A nanobody against a STAS/SEC14 domain-containing protein

The target is a STAS/SEC14 domain-containing protein from Hyphomicrobiales.

Target sequence: MSLHLQSVRVKTGSHDTEGLLIFADDLLVAVLVRLSDDHEEDAGKWFLEAGFDGADDPVQPKFVDLDEAQAWIYRRLGGH

Starting nanobody, numbered sequentially along the chain: QVQLQESGGGLVQPGGSLRLSCAASGRTFNLPAMSWFRQAPGKEREFVAVAIKGKGLLFYADSVQGRFTVSRDDAKNTVYLQMNSLKPEDTAVYYCAIQDVDSSGKYSAYWGQGTQVTVSS

Backbone model:
């Protein structure tokens, strides 16, 4: 299993921001959205906007960088 | 078992438009994501667009942003791709892909056979 990252532009209600789709073997498993500078201490972190399969988590974590996000997703997918 | 029926491909001049459709039939439970991919000759398959169930979340590859629009009709289990301002580099076989989650939580993906889109003068 390898993770493939696809950059996208995110059109949410009030903001354009950076987004990242994460695929495992061509299956979408996570959607990350970068938090804007308006988020103060969380600015620039990656928010789990949507997760599928093992990456579905109602808490919806925020990641300080993409290395943390990928490691978290990898762990969550490993036990299916 | 899930079956995908794609339609709408064809030959069009640069600047033209096409609308692709892909209807999912058979036993489906929950369709959290319905997507389009494409593959041009000699290239790897690439993501085009995805429509996520619920909040109306739509995402696009940078190369098609502003020109293509993905939408879904959940009553018909159908995903659409409206392609405007077509360019020769959009020439590819376009594949519909869906993800389904059954009542036991089993995650499955299904792919269409593809439809050819050719943009040429």
């Amino acid at each position: 299993m390898s993770l493939h990252l696809q950059s996208v532009r995110v059109k949410t209600g009030s903001h354009d921001t950076e987004g990242l789709l994460i695929f495992a073997d061509d299956l979408l498993v996570a959607v990350l959205v970068r938090l804007s500078d308006d988020h103060e201490e969380d600015a620039g972190k990656w928010f789990l906007e949507a997760g599928f399969d093992g990456a579905d988590d109602p808490v919806q974590p925020k990641f300080v960088d993409l290395d943390e996000a990928q490691a978290w997703i990898y762990r969550r997918l490993g036990g299916h | 078992q899930v079956q995908l029926q794609e339609s709408g491909g064809g030959l069009v001049q640069p600047g033209g438009s096409l609308r692709l459709s892909c209807a999912a039939s058979g036993r489906t439970f929950n369709l959290p994501a319905m997507s389009w991919f494409r593959q041009a000759p000699g290239k790897e398959r690439e993501f085009v667009a995805v429509a996520i169930k619920g909040k109306g979340l739509l995402f696009y590859a940078d190369s098609v942003q502003g020109r293509f629009t993905v939408s879904r009709d959940d009553a018909k289990n159908t995903v659409y791709l409206q392609m405007n301002s077509l360019k020769p580099e959009d020439t590819a076989v376009y594949y519909c892909a869906i993800q389904d989650v059954d009542s036991s939580g089993k995650y499955s993906a299904y792919w269409g056979q593809g439809t050819q889109v050719t943009v040429s003068s």

All structures and binding outcomes described here are computed predictions, and none has been measured.

1. The first trial makes the edit L58T in CDR2 of the starting design, which serves as the baseline until a trial improves on it. Basically, L58T leaves predicted binding where it was. Neither leucine nor threonine makes a steady contact with the target here, which may explain why a smaller, more polar side chain matters so little. Elsewhere, binder Y107 gains a hydrogen bond to the backbone of target D53, without apparent benefit. The edit is not kept.

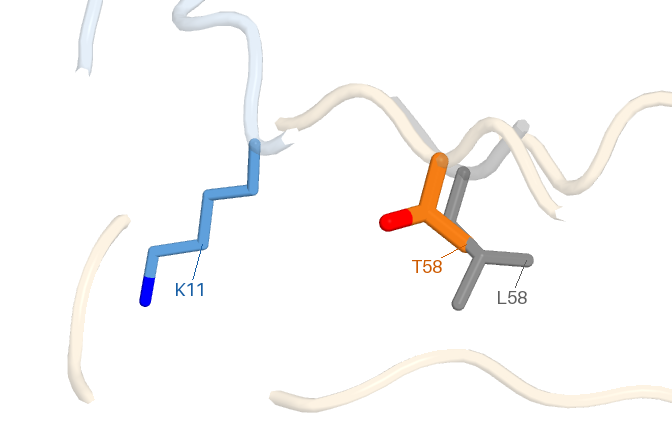
L58T is shown near target K11, with the old side chain in gray, the new one in orange and target residues in blue. Here and below, any dashes link polar atoms that lie close in one sampled model; some don't hold up in repeat predictions, and the text doesn't count them.

2. With Y107H in place in CDR3, predicted binding is about the same as for the baseline. The tyrosine packs against target L27, F52 and D53. Histidine keeps these contacts and adds a hydrogen bond to the D53 backbone. Its smaller ring, also flat and partly polar, seems an adequate substitute on this mixed nonpolar and acidic patch, but the baseline retains tyrosine.

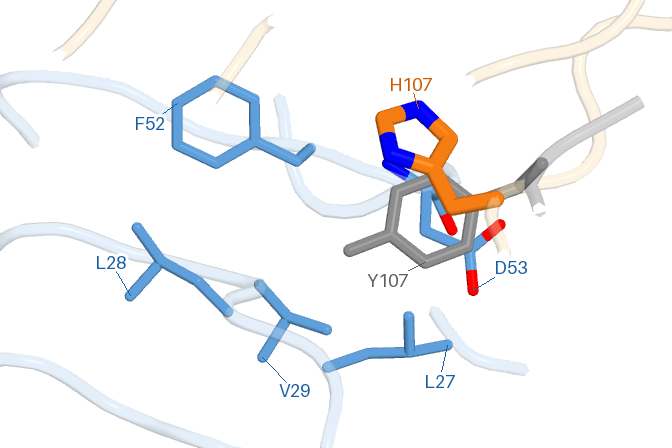
Y107H is shown with target L27, L28, V29, F52 and D53.

3. Swapping in Y107I is expected to leave the nanobody a weaker binder. Isoleucine still touches target L27, F52 and D53, so the identity of its neighbors does not explain the loss. A branched hydrocarbon may simply fit them less well, having neither a flat face for F52 nor a polar group for D53. The edit is dropped.

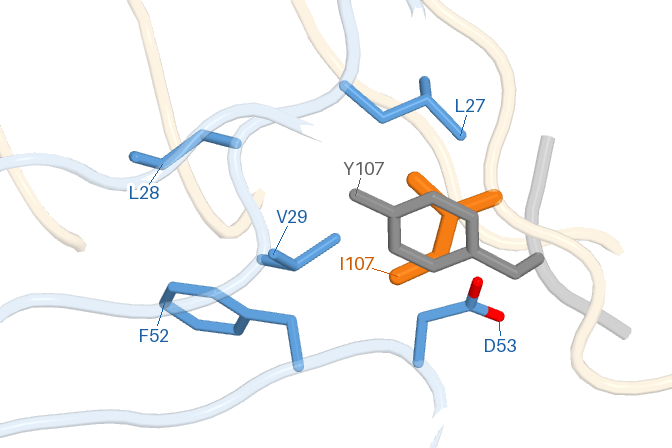
Y107I is shown with target L27, L28, V29, F52 and D53.

4. If V50H is applied in CDR2, predicted binding falls sharply. The valine only grazes target L21 and L28, yet with histidine the complex can no longer be modelled with confidence. A plausible reading is that the space beside these leucines is too tight and too nonpolar for an imidazole ring. Light contact evidently need not mean spare room, and valine stays.

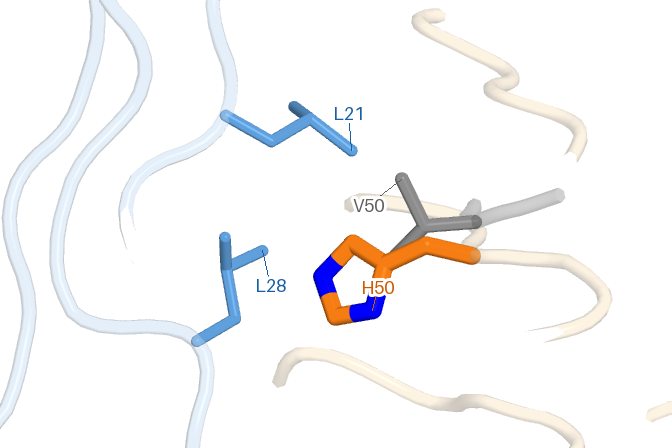
V50H is shown with target L21 and L28.

5. Y107F likely makes the nanobody a looser binder than the baseline, according to the prediction. Phenylalanine preserves the packing on target L27, F52 and D53, and a salt bridge even appears between binder D62 and target R9. The edit removes only the hydroxyl, so a ring alone seems insufficient. Together with the histidine result, this suggests a preference for a ring that carries a polar group. Tyrosine is retained.

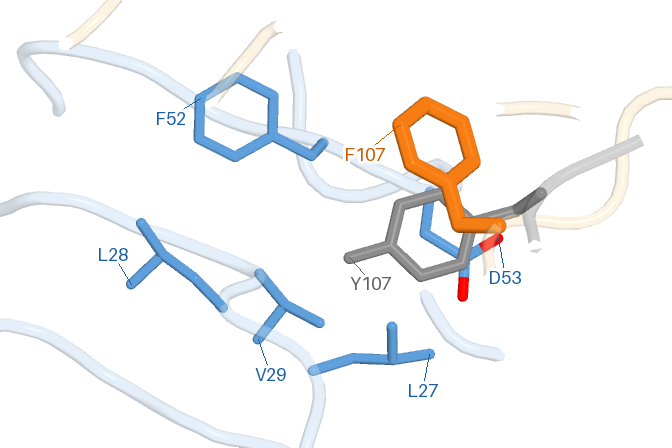
Y107F is shown with target L27, L28, V29, F52 and D53.

6. The edit A33V, in CDR1, pushes predicted binding upward. Alanine scarcely reaches target L28, whereas valine packs against both L28 and F52. The added methyl groups probably fill a gap between these hydrophobic side chains, burying more surface without bringing in a polar group that needs a partner. The design with A33V becomes the baseline.

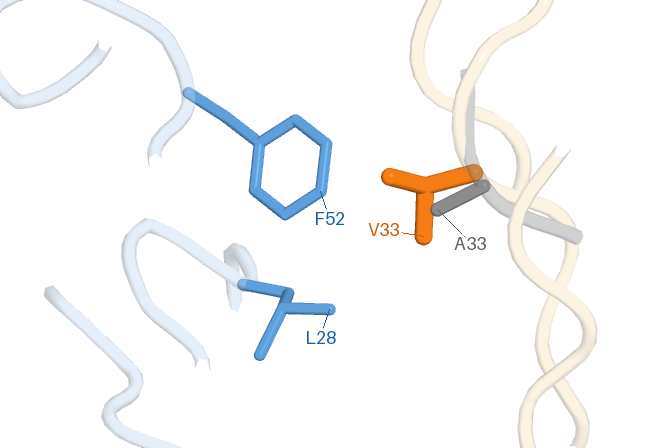
A33V is shown with target L28 and F52.

7. With V50H in place, this time alongside A33V, predicted binding is far weaker than for the baseline. Valine at binder position 50 again lies in slight contact with target L21 and L28, and histidine again yields no reliable bound arrangement. Better packing from CDR1 does not appear to offset a larger, polar residue here. The edit is discarded.

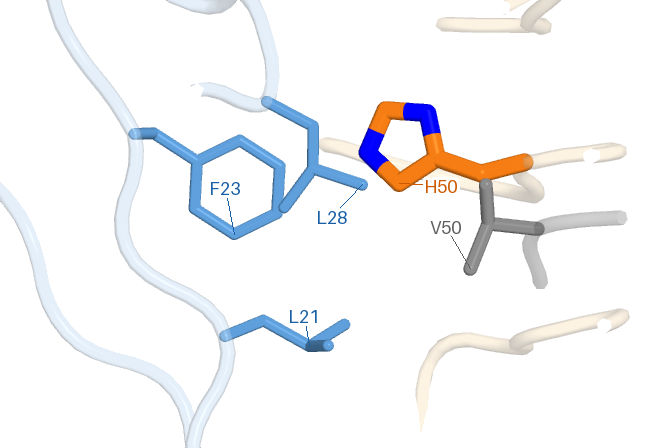
V50H is shown with target L21, F23 and L28.

8. Swapping in V33I, I52E and Q99R, one in each CDR, is predicted to leave the nanobody a much weaker binder. In the baseline, binder V33 and I52 both rest on target L28 and F52, while Q99 packs on L27 and L28 and hydrogen bonds to the L28 backbone. The variant has no dependable placement on the target. Bringing charges and extra bulk to this hydrophobic patch is a likely cause, but the trial cannot assign the loss to any one edit. None is kept.

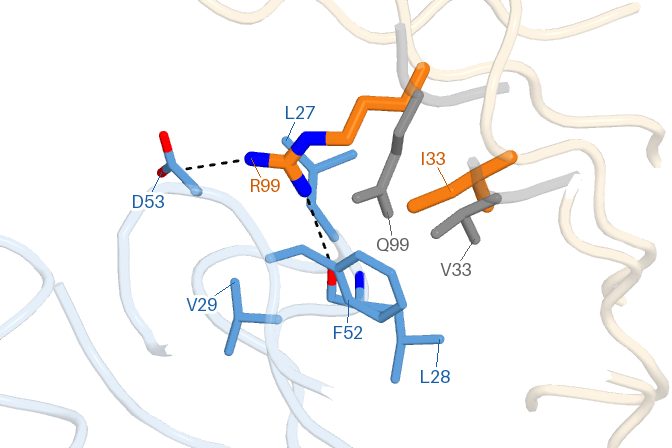
Q99R and V33I are shown with target L27, L28, V29, F52 and D53.

9. If A109V is applied in CDR3, predicted binding goes up. Alanine packs only on target L27, and valine extends that contact to D26. The binder's framework residue W111, already lying against D26, now also hydrogen bonds to it. As at position 33, a modest gain in nonpolar bulk seems to improve the fit, here perhaps settling a neighbor as well. A109V joins the baseline.

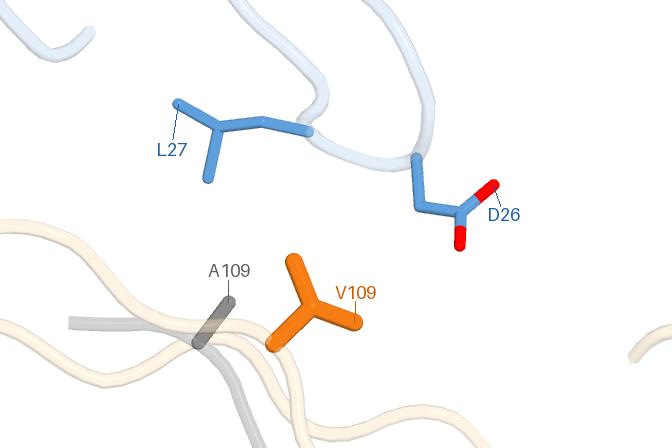
A109V is shown with target D26 and L27.

10. Together, I52L and G56L in CDR2 and S108T in CDR3 likely make the nanobody a tighter binder than the baseline. Binder position 52 exchanges its contact with target F52 for one with V31, while positions 56 and 108 have no lasting target contact before or after. Around them, binder V50 now packs on L21, L57 reaches V10, and K55 forms a salt bridge with E49, although F59 loses L21. The pattern suggests that CDR2 sits differently against the target's strands. No edit is isolated, so the gain belongs to the set, and all three are carried forward.

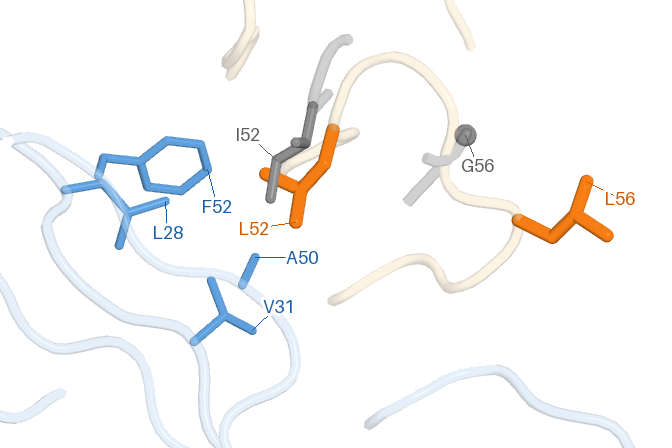
I52L and G56L are shown with target L28, V31, A50 and F52.

11. The edit L52T pushes predicted binding steeply downward. Threonine touches target F52 in place of V31, and the loss spreads: binder F47 leaves V8, V50 leaves L21 and L57 leaves V10, while F59 regains L21. The earlier isoleucine also packed on F52, so that contact is unlikely to be the trouble in itself. More probably, threonine is too small and polar to support the surrounding hydrophobic packing. Leucine stays.

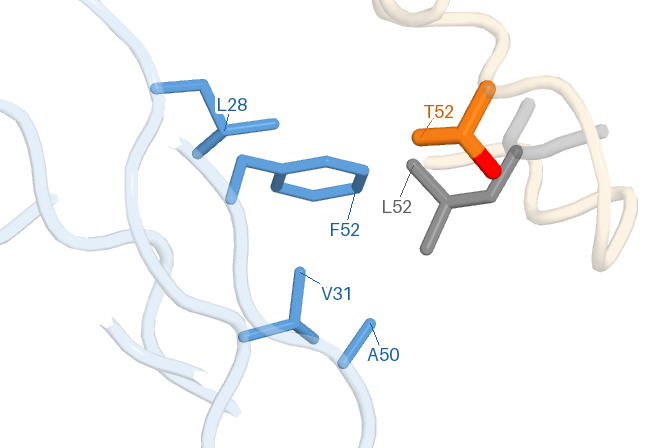
L52T is shown with target L28, V31, A50 and F52.

12. With V33L in place, predicted binding is weaker than for the baseline. Leucine packs on target L28 and F52 just as valine does, but binder V50 loses L21, and W111 loses both its packing and its hydrogen bond with D26. The longer side chain may hold the two surfaces slightly apart. Alanine appears to underfill this site and leucine to overfill it, so valine remains.

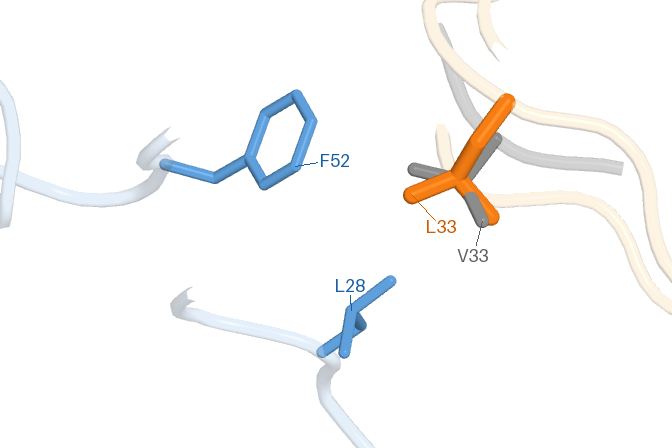
V33L is shown with target L28 and F52.

13. Swapping in L52D is expected to leave the nanobody a far weaker binder. Aspartate gives up target V31 and only brushes A50 and F52. Binder P32 also loses F52, V33 loses L28 and V50 loses L21. A carboxylate is costly to strip of water, and these nonpolar neighbors offer nothing in return. This agrees with the threonine result in pointing to a need for a sizeable hydrophobic residue. The edit is dropped.

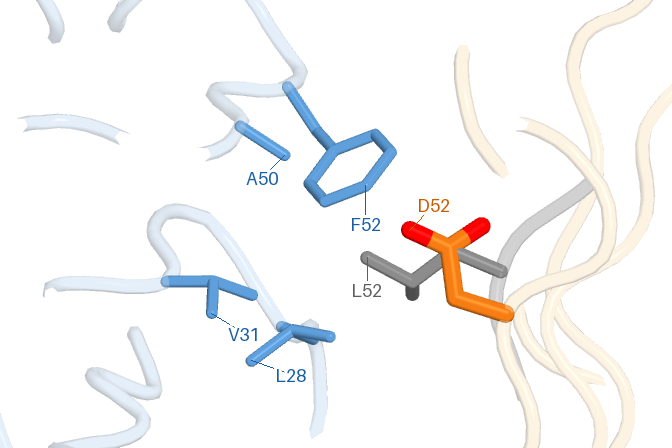
L52D is shown with target L28, V31, A50 and F52.

14. If K55S, L57W and F59T are applied in CDR2, predicted binding drops a long way. Serine loses the lysine's salt bridge and backbone hydrogen bond with target E49. Tryptophan keeps the leucine's contacts with V10, T12 and E49 and adds the target's V33. Threonine holds V8 and V10 but trades V31 for L21. Elsewhere, binder L52 gains F52 and Y60 loses K11. The missing charge pair, the bulkier residue at 57 and the polar one at 59 could each contribute, and the whole set is discarded.

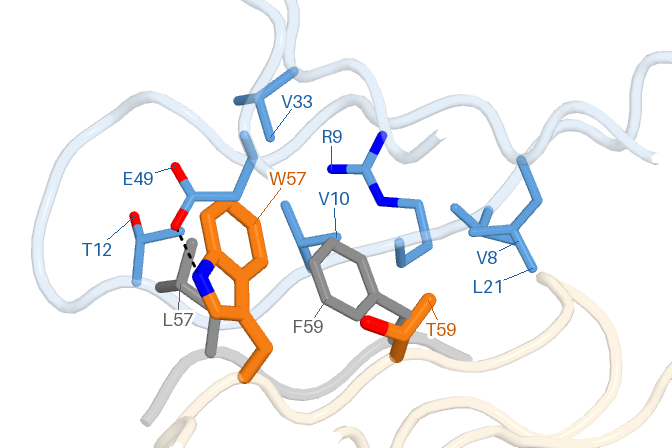
L57W and F59T are shown with target V8, R9, V10, T12, L21, V33 and E49.

15. Y107K likely makes the nanobody a looser binder than the baseline. Lysine still packs on target L27 and D53 and forms a salt bridge with D53, but it no longer touches F52. The new charge pair, probably open to water, seems not to repay the loss of the ring against F52. Tyrosine is kept.

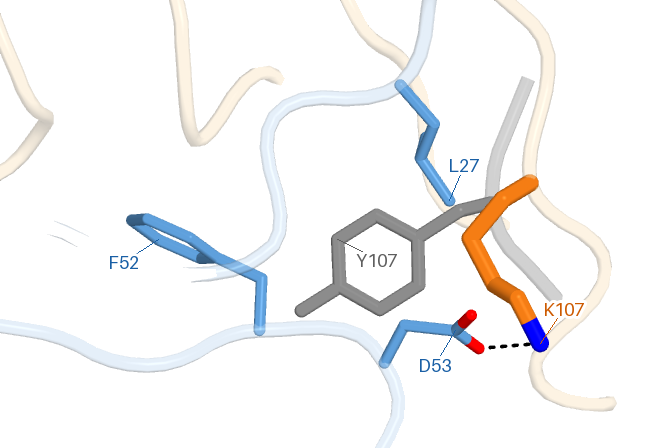
Y107K is shown with target L27, F52 and D53.

16. The combination of V33I, L52K and Q99Y pushes predicted binding far downward. It replaces the binder residues that pack on target L27, L28, V31 and F52, including the glutamine that hydrogen bonds to the L28 backbone, and no trustworthy model of the complex results. A charge at position 52 is a reasonable suspect given the aspartate result, but crowding at 33 or 99 cannot be excluded. The baseline is unchanged.

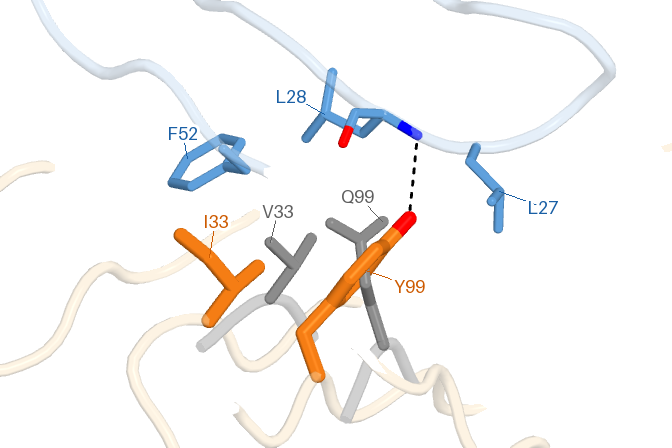
Q99Y and V33I are shown with target L27, L28 and F52.

17. With Y107W in place, predicted binding is about the same as for the baseline. Tryptophan covers target L27, F52 and D53 as tyrosine does. Like tyrosine and histidine, it combines an aromatic face with a polar group, which distinguishes these residues from isoleucine, phenylalanine and lysine. That explanation remains an inference, since tryptophan shows no hydrogen bond to the target. The edit is not adopted.

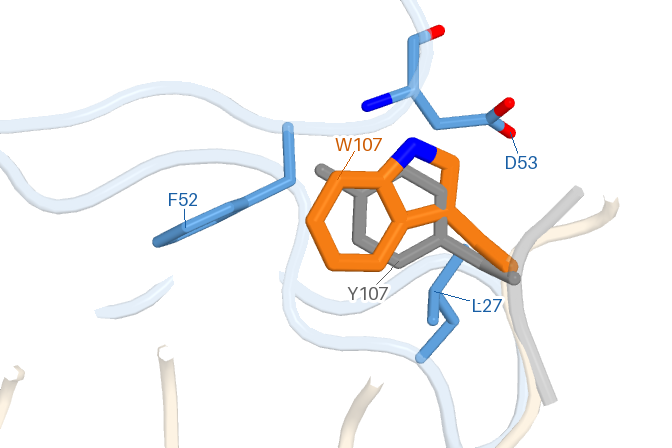
Y107W is shown with target L27, F52 and D53.

18. Swapping in L58G, F59V and Y107W is predicted to leave the nanobody about as good a binder as the baseline. Binder position 58 now pairs with target K11 through a hydrogen bond between backbones, which glycine preserves. Valine at 59 keeps V8 and V10 and exchanges V31 for L21, and tryptophan keeps the tyrosine's contacts. Binder V50 loses L21, Y60 loses K11 and W111 loses its hydrogen bond to D26, with no clear net cost. Position 59 thus seems able to do without a ring, at least in this combination. The edits are not kept.

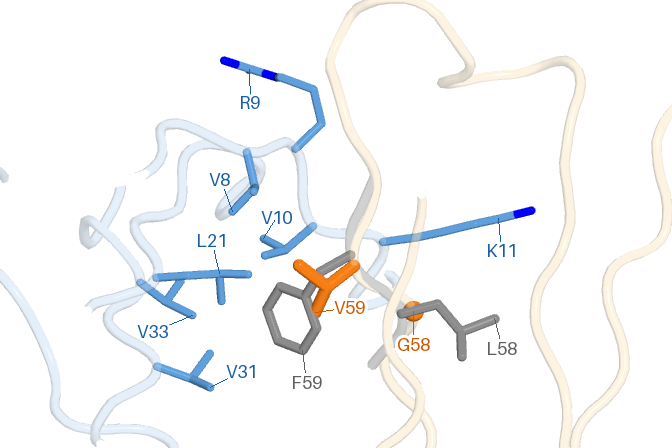
F59V and L58G are shown with target V8, R9, V10, K11, L21, V31 and V33.

The best design overall is the one from trial 10. It carries A33V, I52L, G56L, S108T and A109V, has a confidently modelled interface, and is predicted to bind far better than the starting nanobody.

Final sequence: QVQLQESGGGLVQPGGSLRLSCAASGRTFNLPVMSWFRQAPGKEREFVAVALKGKLLLFYADSVQGRFTVSRDDAKNTVYLQMNSLKPEDTAVYYCAIQDVDSSGKYTVYWGQGTQVTVSS

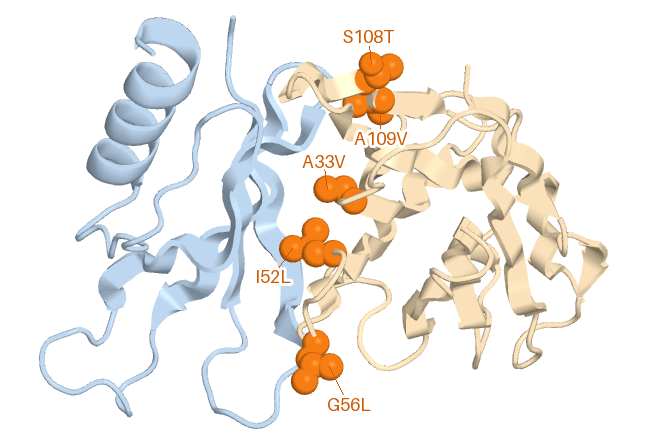
The final complex is shown with the target in pale blue, the binder in pale orange and the side chains that differ from the start as orange spheres.

For this target, the predictions favor closely fitted hydrophobic side chains over the surface formed by its L21, L27, L28, V31 and F52. On the binder, that means valine at 33, 50 and 109, and a sizeable aliphatic residue at 52, which is leucine in the best design. Position 107 does best with an aromatic ring bearing a polar group, whether tyrosine, histidine or tryptophan. Binder P32, F37, F47, L57 and F59 extend the nonpolar packing, though none is tested alone.

Polar contacts complete the modelled interface. Binder K55 pairs with target E49, R45 and W111 engage D26, and Q99 bonds to the L28 backbone. The backbones of binder residues 58 and 60 pair with target K11 and R9, and the side chain at 58 appears to matter little.

The predictions disfavor histidine at 50, small polar or charged residues at 52, leucine at 33, and purely nonpolar side chains or lysine at 107. They also advise caution in replacing K55 or Q99, although those are changed only in combinations. An added salt bridge or hydrogen bond does not by itself improve predicted binding, and the clearest single gains come from enlarging alanine to valine where it already touches the target.